# A nanobody against an Enterobacterales transporter

The surface this nanobody covers on its target, a transporter from Enterobacterales, is a β-strand and the helices flanking it, where hydrophobic side chains lie among lysines and arginines. Nothing here is measured in a lab: both the structures and the outcomes are computed predictions.

The target, possibly one domain of the protein: MLSVRSFFAAAEGLFTDLESRIKGKRIVVLKWDAVPVLDAGGLDAFQRFVKRLPEGCELRISNLEFQPLRTMARAGIKPIPGRLTFFPNRTAALADLIS

The starting nanobody: EVQLVESGGGVVQPGGSLRLSCAASGFTFSDYDMYWYRQAAGIERELIASIASDGYAGYVDSVKGRFTISRDNSENTMYLQMNSLRAEDTGLYYCAREPEWWLIIIDDNGRLDLYWGQGTLVTVSS

This is the structural model for those sequences.
Amino acid sequence: MLSVRSFFAAAEGLFTDLESRIKGKRIVVLKWDAVPVLDAGGLDAFQRFVKRLPEGCELRISNLEFQPLRTMARAGIKPIPGRLTFFPNRTAALADLIS
Amino acid sequence: EVQLVESGGGVVQPGGSLRLSCAASGFTFSDYDMYWYRQAAGIERELIASIASDGYAGYVDSVKGRFTISRDNSENTMYLQMNSLRAEDTGLYYCAREPEWWLIIIDDNGRLDLYWGQGTLVTVSS
């Protein structure tokens, strides 16, 4: 059975791979509905990823479960205009991009 | 290895019908939203239909009422039923998938960054 621990065990590699895939891209949406738990290692990997976002690239987070949301809040993670924003779902995260 | 293989293209007279298939392998098909695009000569690929992982379908106005998108998750296959075909429907038809079910990328032109099949040719000619 895939579990939250399987996700976090691969988190460093996932974000490292994502860094190369998003170079030159305008917007990246991560859907977090399969991540029910965010531990300290996953949080640290996420924060490094945000810090290293390419210029001009906006990261959008959608579908946060309750525990990851609390973990991020307790860590003081806040929206960063033009770099990091949070949305309840995929539709909201894409609403301003539909022309 | 992820593969999207379109089939069912061919030559048909105006007013005719074709059914396209997109056979998917190398991933959990039921997790992904899927798309049909087409490309006429000298024109950028254009979205024509979408189908969500739960089966919700959407269409652009130019094909609405004539084309029907569907999926069979047990067969890992998406379909496009094309009726009342017109000369303007001539082109290369592609199926497409999101890069990851958890990931959406918008490129520097404001377009979705998708994973593409090879395409199947549809020619509508009298």

The binder's CDR3 runs along the strand, with W102, I104 and I106 pairing backbone to backbone with it, while CDR1 reaches target R90. Every swap is in the binder, and each mutant is made from and compared with the working design, the best so far.

## CDR3 along the strand

In P99R/I105L, the original proline only grazes target R21, and the isoleucine rests on target K25. This mutant is predicted to bind better and becomes the working design. R99 still only grazes, but L105 spreads across target R21, K25 and V28, although binder D113 loses its salt bridge to target K25. Leucine branches farther from the backbone and may fit better here, though neither swap is tested alone.

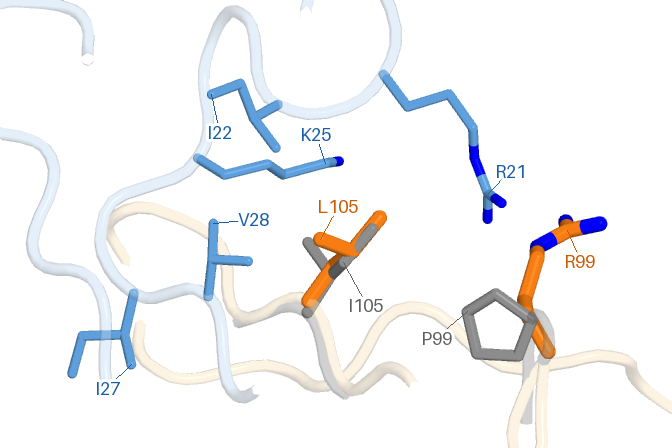
I105L/P99R near target R21, K25 and V28, with old side chains gray, new ones orange and target residues blue. The close-ups each come from a single predicted structure, whose polar contacts are dashed; the description keeps to bonds found in a majority of the models.

I104F/L105F replaces that leucine and the neighboring isoleucine, which lies against target V29, R90 and L94. It scores far below the working design. The binder can no longer be placed reliably, so there are no contacts to read; two adjacent rings may be too bulky for the strand pairing.

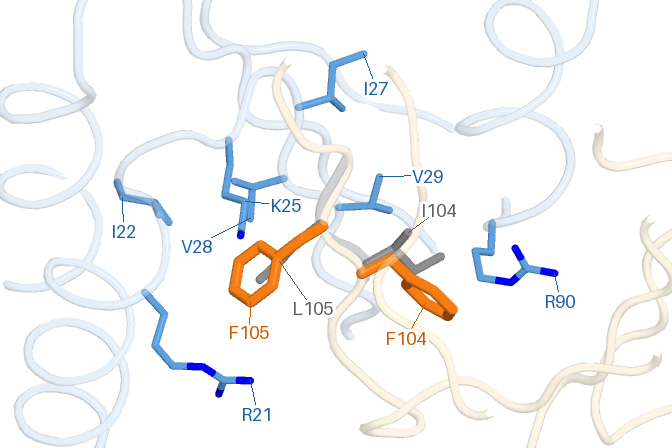
I104F/L105F beside target K25, V28, V29 and R90.

D33R/L103W changes an aspartate that forms salt bridges with target K31 and R90, and a leucine touching target L18. Predicted binding is about the same, so neither swap is kept. R33 puts a positive charge beside target R90, while W103 covers target L18 and R21, and binder E100 loses its bridge to that arginine. Added packing may offset poorer electrostatics.

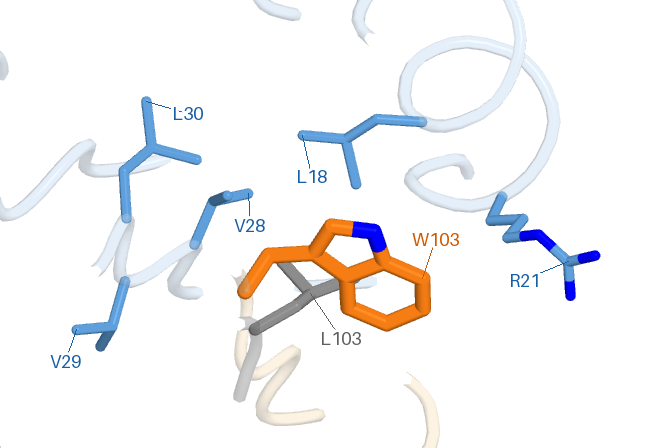
L103W with target L18, R21, V28 and L30.

In I106D/D108Y, the old isoleucine sits against target I27 and L97, and the aspartate brushes target G24 and R26. The mutant is predicted to bind far more weakly. No dependable arrangement emerges, plausibly because a carboxylate is costly to bury between hydrophobic side chains, though the tyrosine may contribute.

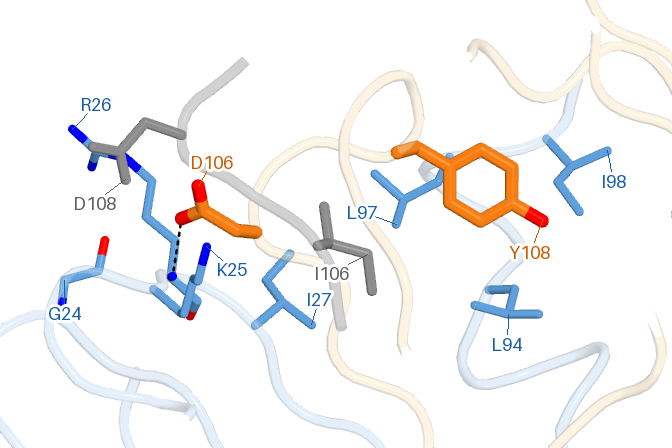
I106D/D108Y near target G24, R26, I27 and L97.

## Around target R90

A52D/D108P alters two light contacts, the CDR2 alanine's with target R90 and the aspartate's with target G24 and R26. It scores above the working design, and both swaps carry forward. D52 forms a salt bridge with target R90, and binder S53 gains a hydrogen bond to the same arginine. That charge pairing is the likelier explanation, although P108, still hardly in contact, could help by stiffening the loop.

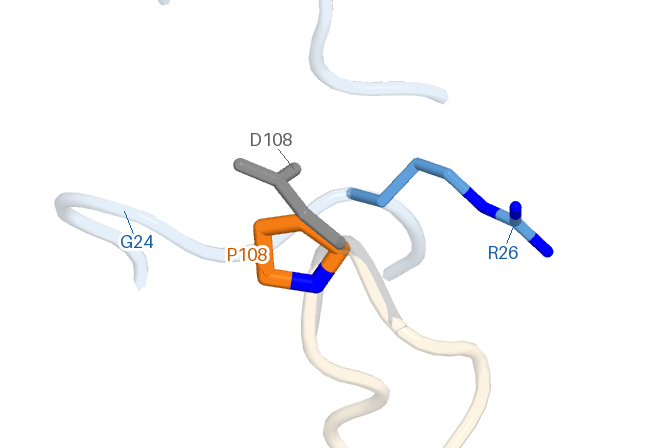
D108P beside target G24 and R26.

D52F/I104D replaces that bridging aspartate and the isoleucine now lying on target V29, K31 and L94. The pair is predicted to bind worse. F52 leans on target T91, while D104 keeps the backbone pairing and bridges to target R90. Apparently the relocated salt bridge does not repay the loss of the original one and of hydrophobic packing.

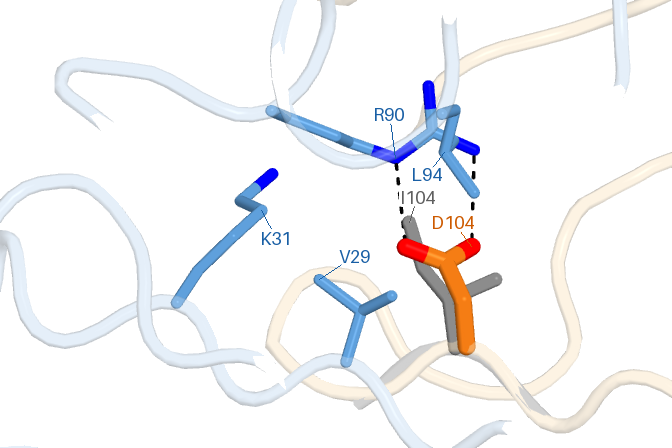
I104D among target V29, K31, R90 and L94.

Y56W/Y59L changes CDR2 tyrosines that respectively rest on target T91 and skim target I98. It scores level with the working design, which stays. W56 makes only glancing contact and L59 none that persists, suggesting that these peripheral contacts contribute little.

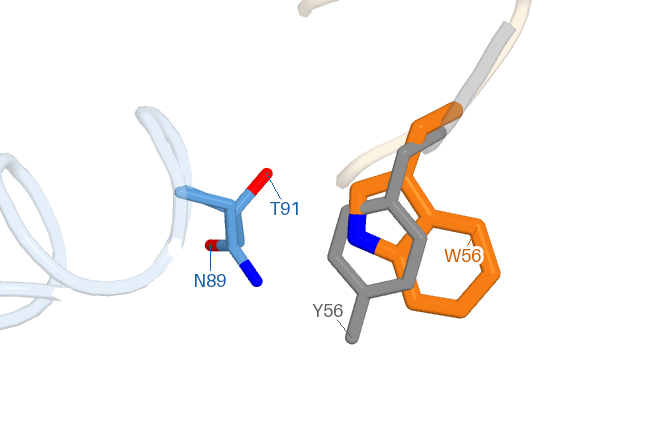
Y56W next to target N89 and T91.

L103I/I104Y swaps the leucine on target L18 and the isoleucine on target V29, K31 and L94. This mutant is predicted to bind more weakly. I103 shifts to target V28 and L30, and Y104 hydrogen-bonds to target R90. However, binder S53 loses its bond to that arginine, and binder D33 and E98 lose their bridges to target K31. The large ring may be disturbing this polar network.

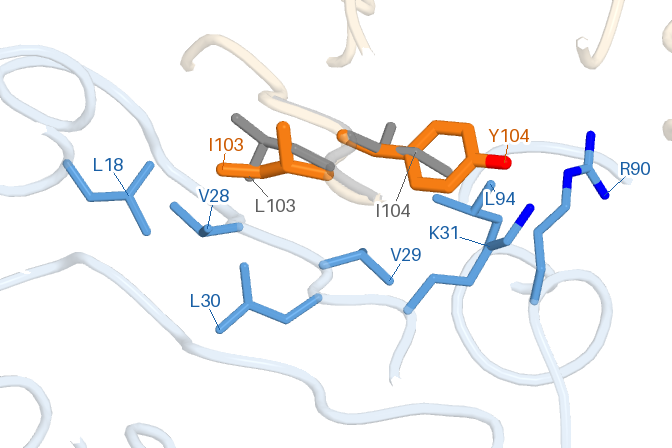
L103I/I104Y with target L18, V28, L30, K31 and R90.

D33W/P108E removes the aspartate bridging target K31 and R90, along with the proline at the fringe of target G24 and R26. It scores below the working design. W33 lies against target R90 and L94, E108 remains marginal, and binder S53 loses its hydrogen bond. Lost charge pairing may matter, but the earlier mutant carrying R33 held level, so ring bulk or the missing proline could be responsible.

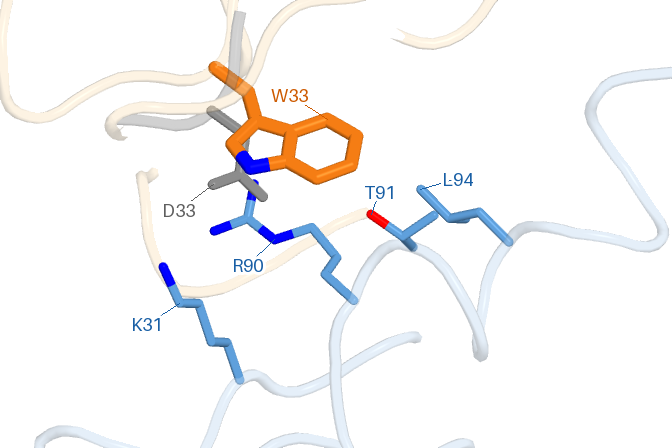
D33W near target K31, R90 and L94.

D33E/Y59W lengthens the same bridging aspartate and replaces the tyrosine skimming target I98. The result is predicted to bind worse. E33 bridges only to target R90, and W59 finds no lasting contact. Binder E98 switches from target K31 to R90, and framework L47 comes off target I98. Keeping the charge seems insufficient when the surrounding contacts rearrange.

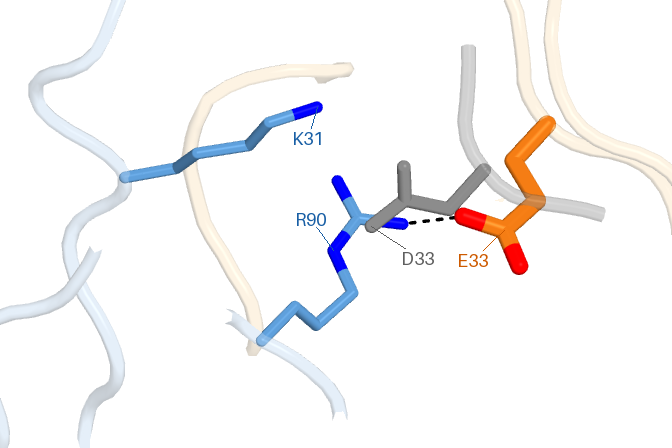
D33E with target K31 and R90.

## The strand and its flanking helices

In W102Y/I104F, the tryptophan starts against target L14 and L30, and the isoleucine against target V29, K31 and L94. The mutant scores far below the working design. Both positions keep their backbone pairing, but Y102 leaves the leucines for target V4, and F104 trades target L94 for R90. Losing hydrophobic contact on both flanks probably explains much of the drop.

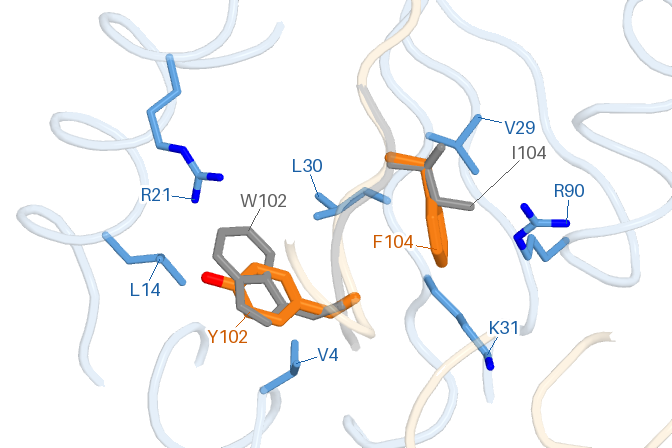
W102Y/I104F with target V4, L14, V29, L30 and R90.

S53T/L105Y changes the serine bonded to target R90 and the leucine lying on target K25 and V28. It is predicted to bind far worse. The modelled complex is too uncertain to interpret, though it echoes the earlier mutant with a ring at binder position 105.

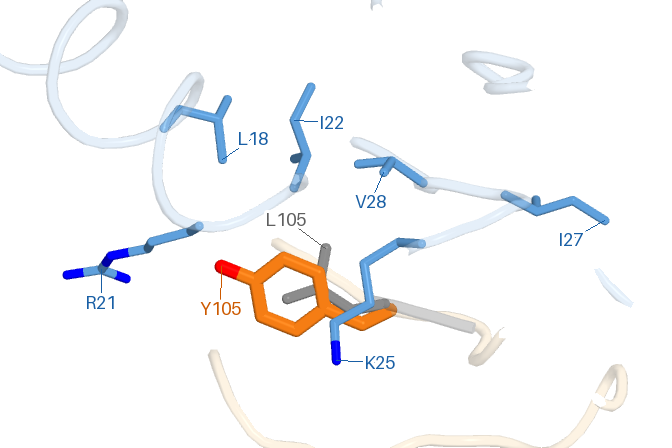
L105Y beside target R21, K25 and V28.

L103E/I106D puts acids in place of the leucine on target L18 and the isoleucine on target I27 and L97. Predicted binding is far weaker. As with the previous D106 mutant, the binder has no reliable placement, which fits a penalty for charging these hydrophobic contacts.

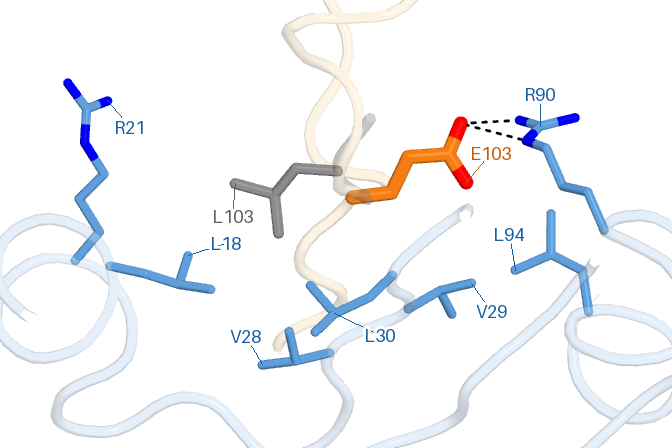
L103E near target L18, V28 and L30.

A57T/E100D changes a CDR2 alanine with no persistent contact and shortens the glutamate bridging to target R21. This mutant is predicted to bind more tightly and becomes the working design. D100 keeps the bridge, and T57 just reaches target T91. Nearby, binder D54 gains a hydrogen bond to target N63 and a salt bridge to target R90, while binder Y56 settles on target N89. The benefit may come from a reseated CDR2, but it cannot be assigned to either swap.

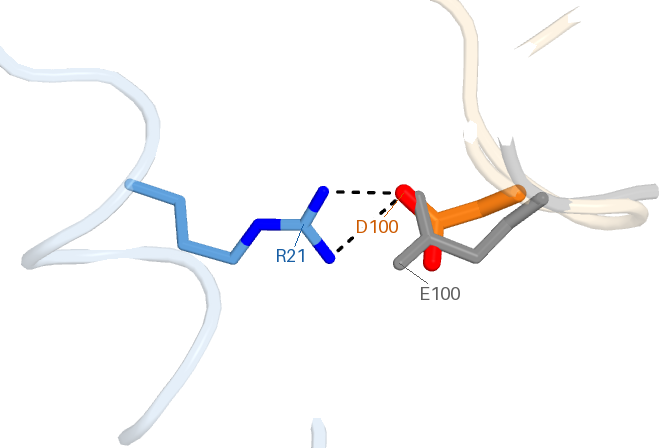
E100D with target R21.

Y56L/L103Q replaces that tyrosine on target N89 and the leucine on target L18. It scores below the working design. Both new side chains keep those partners, but binder S53 and D54 lose their polar links to the target, even as binder D52 regains a bridge to target R90. The loosened CDR2, or a polar amide on a hydrophobic patch, could account for it.

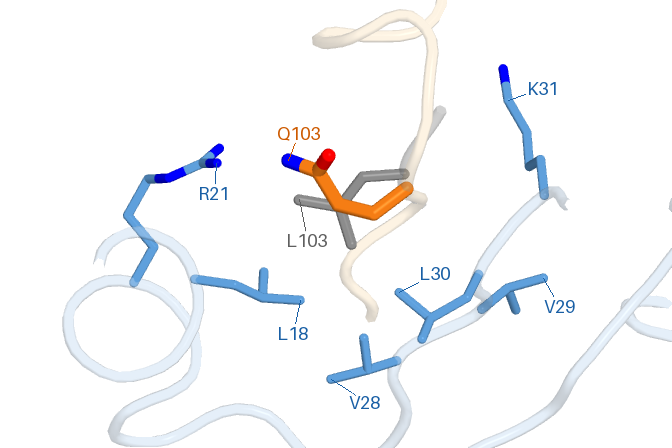
L103Q among target L18, V28 and L30.

I104T/I106V trims two isoleucines, the first on target V29, K31 and L94, the second on target I27 and L97. Predicted binding is essentially unchanged, and the working design stays. Both retain their backbone pairing and most of their packing, and T104 hydrogen-bonds to target R90. Threonine and valine are β-branched like isoleucine, which probably preserves the extended strand.

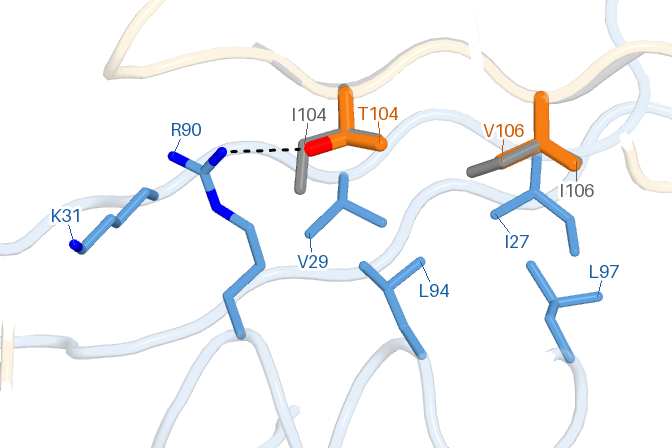
I104T/I106V with target I27, V29, R90, L94 and L97.

E98Q/L103I neutralizes the glutamate bridging to target K31 and reshapes the leucine on target L18. It scores above the working design, and both swaps are kept. Q98 has no stable target contact, whereas I103 touches target L18, V28 and L30 together. Broader packing may outweigh the lost bridge, which would point to Y104 as the liability in the earlier I103 mutant, though neither pair isolates the swap.

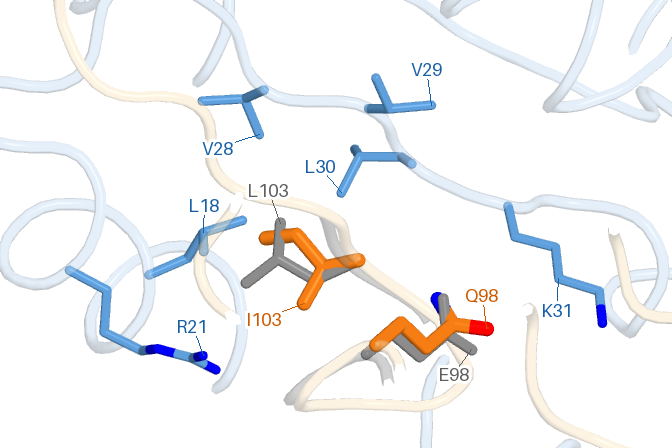
E98Q/L103I near target L18, V28, L30 and K31.

## The edges of the site

D52Y/P108Y replaces an aspartate that now rests on target R90 and hydrogen-bonds to target T91, plus the proline brushing target G24 and R26. The mutant is predicted to bind far more weakly. Y52 lies on target R90 and T91, while Y108 covers target G24, K25 and R26 and bonds to the backbone of target G56. These added contacts do not explain so large a drop; losing the acid or the proline's rigidity might.

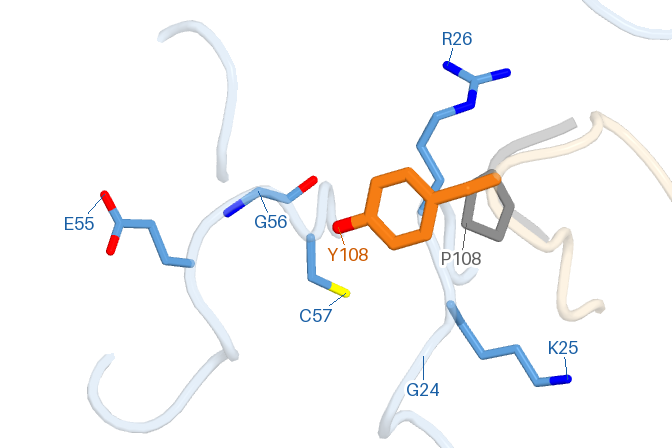
P108Y beside target G24, K25, R26 and G56.

## The whole interface

The best design carries A52D/A57T/E98Q/P99R/E100D/L103I/I105L/D108P. It is predicted to bind far better than the start, with a confidently modelled interface.

Its sequence: EVQLVESGGGVVQPGGSLRLSCAASGFTFSDYDMYWYRQAAGIERELIASIDSDGYTGYVDSVKGRFTISRDNSENTMYLQMNSLRAEDTGLYYCARQRDWWIILIDPNGRLDLYWGQGTLVTVSS

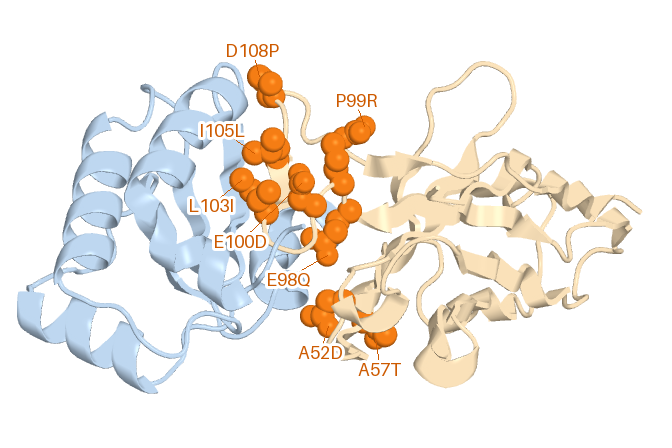
The final complex, with the target pale blue, the binder pale orange and side chains that differ from the start as orange spheres.

The predictions favor a CDR3 that pairs with the target's strand and packs hydrophobic side chains on either side. On the binder, that means tryptophan at 102 for target L14, L18 and L30, isoleucine at 103, leucine at 105, and compact β-branched residues at 104 and 106.

Around that core they favor small acidic and polar side chains: binder D100 for target R21, and binder D33, D52, S53 and D54 around target R90. A salt bridge to target K31 appears dispensable, and proline suits binder position 108.

Because the swaps come in pairs, the cautions are inferences. The predictions disfavor designs with aromatic rings at binder positions 52, 104, 105 or 108, acids at 103, 104 or 106, or tyrosine in place of W102.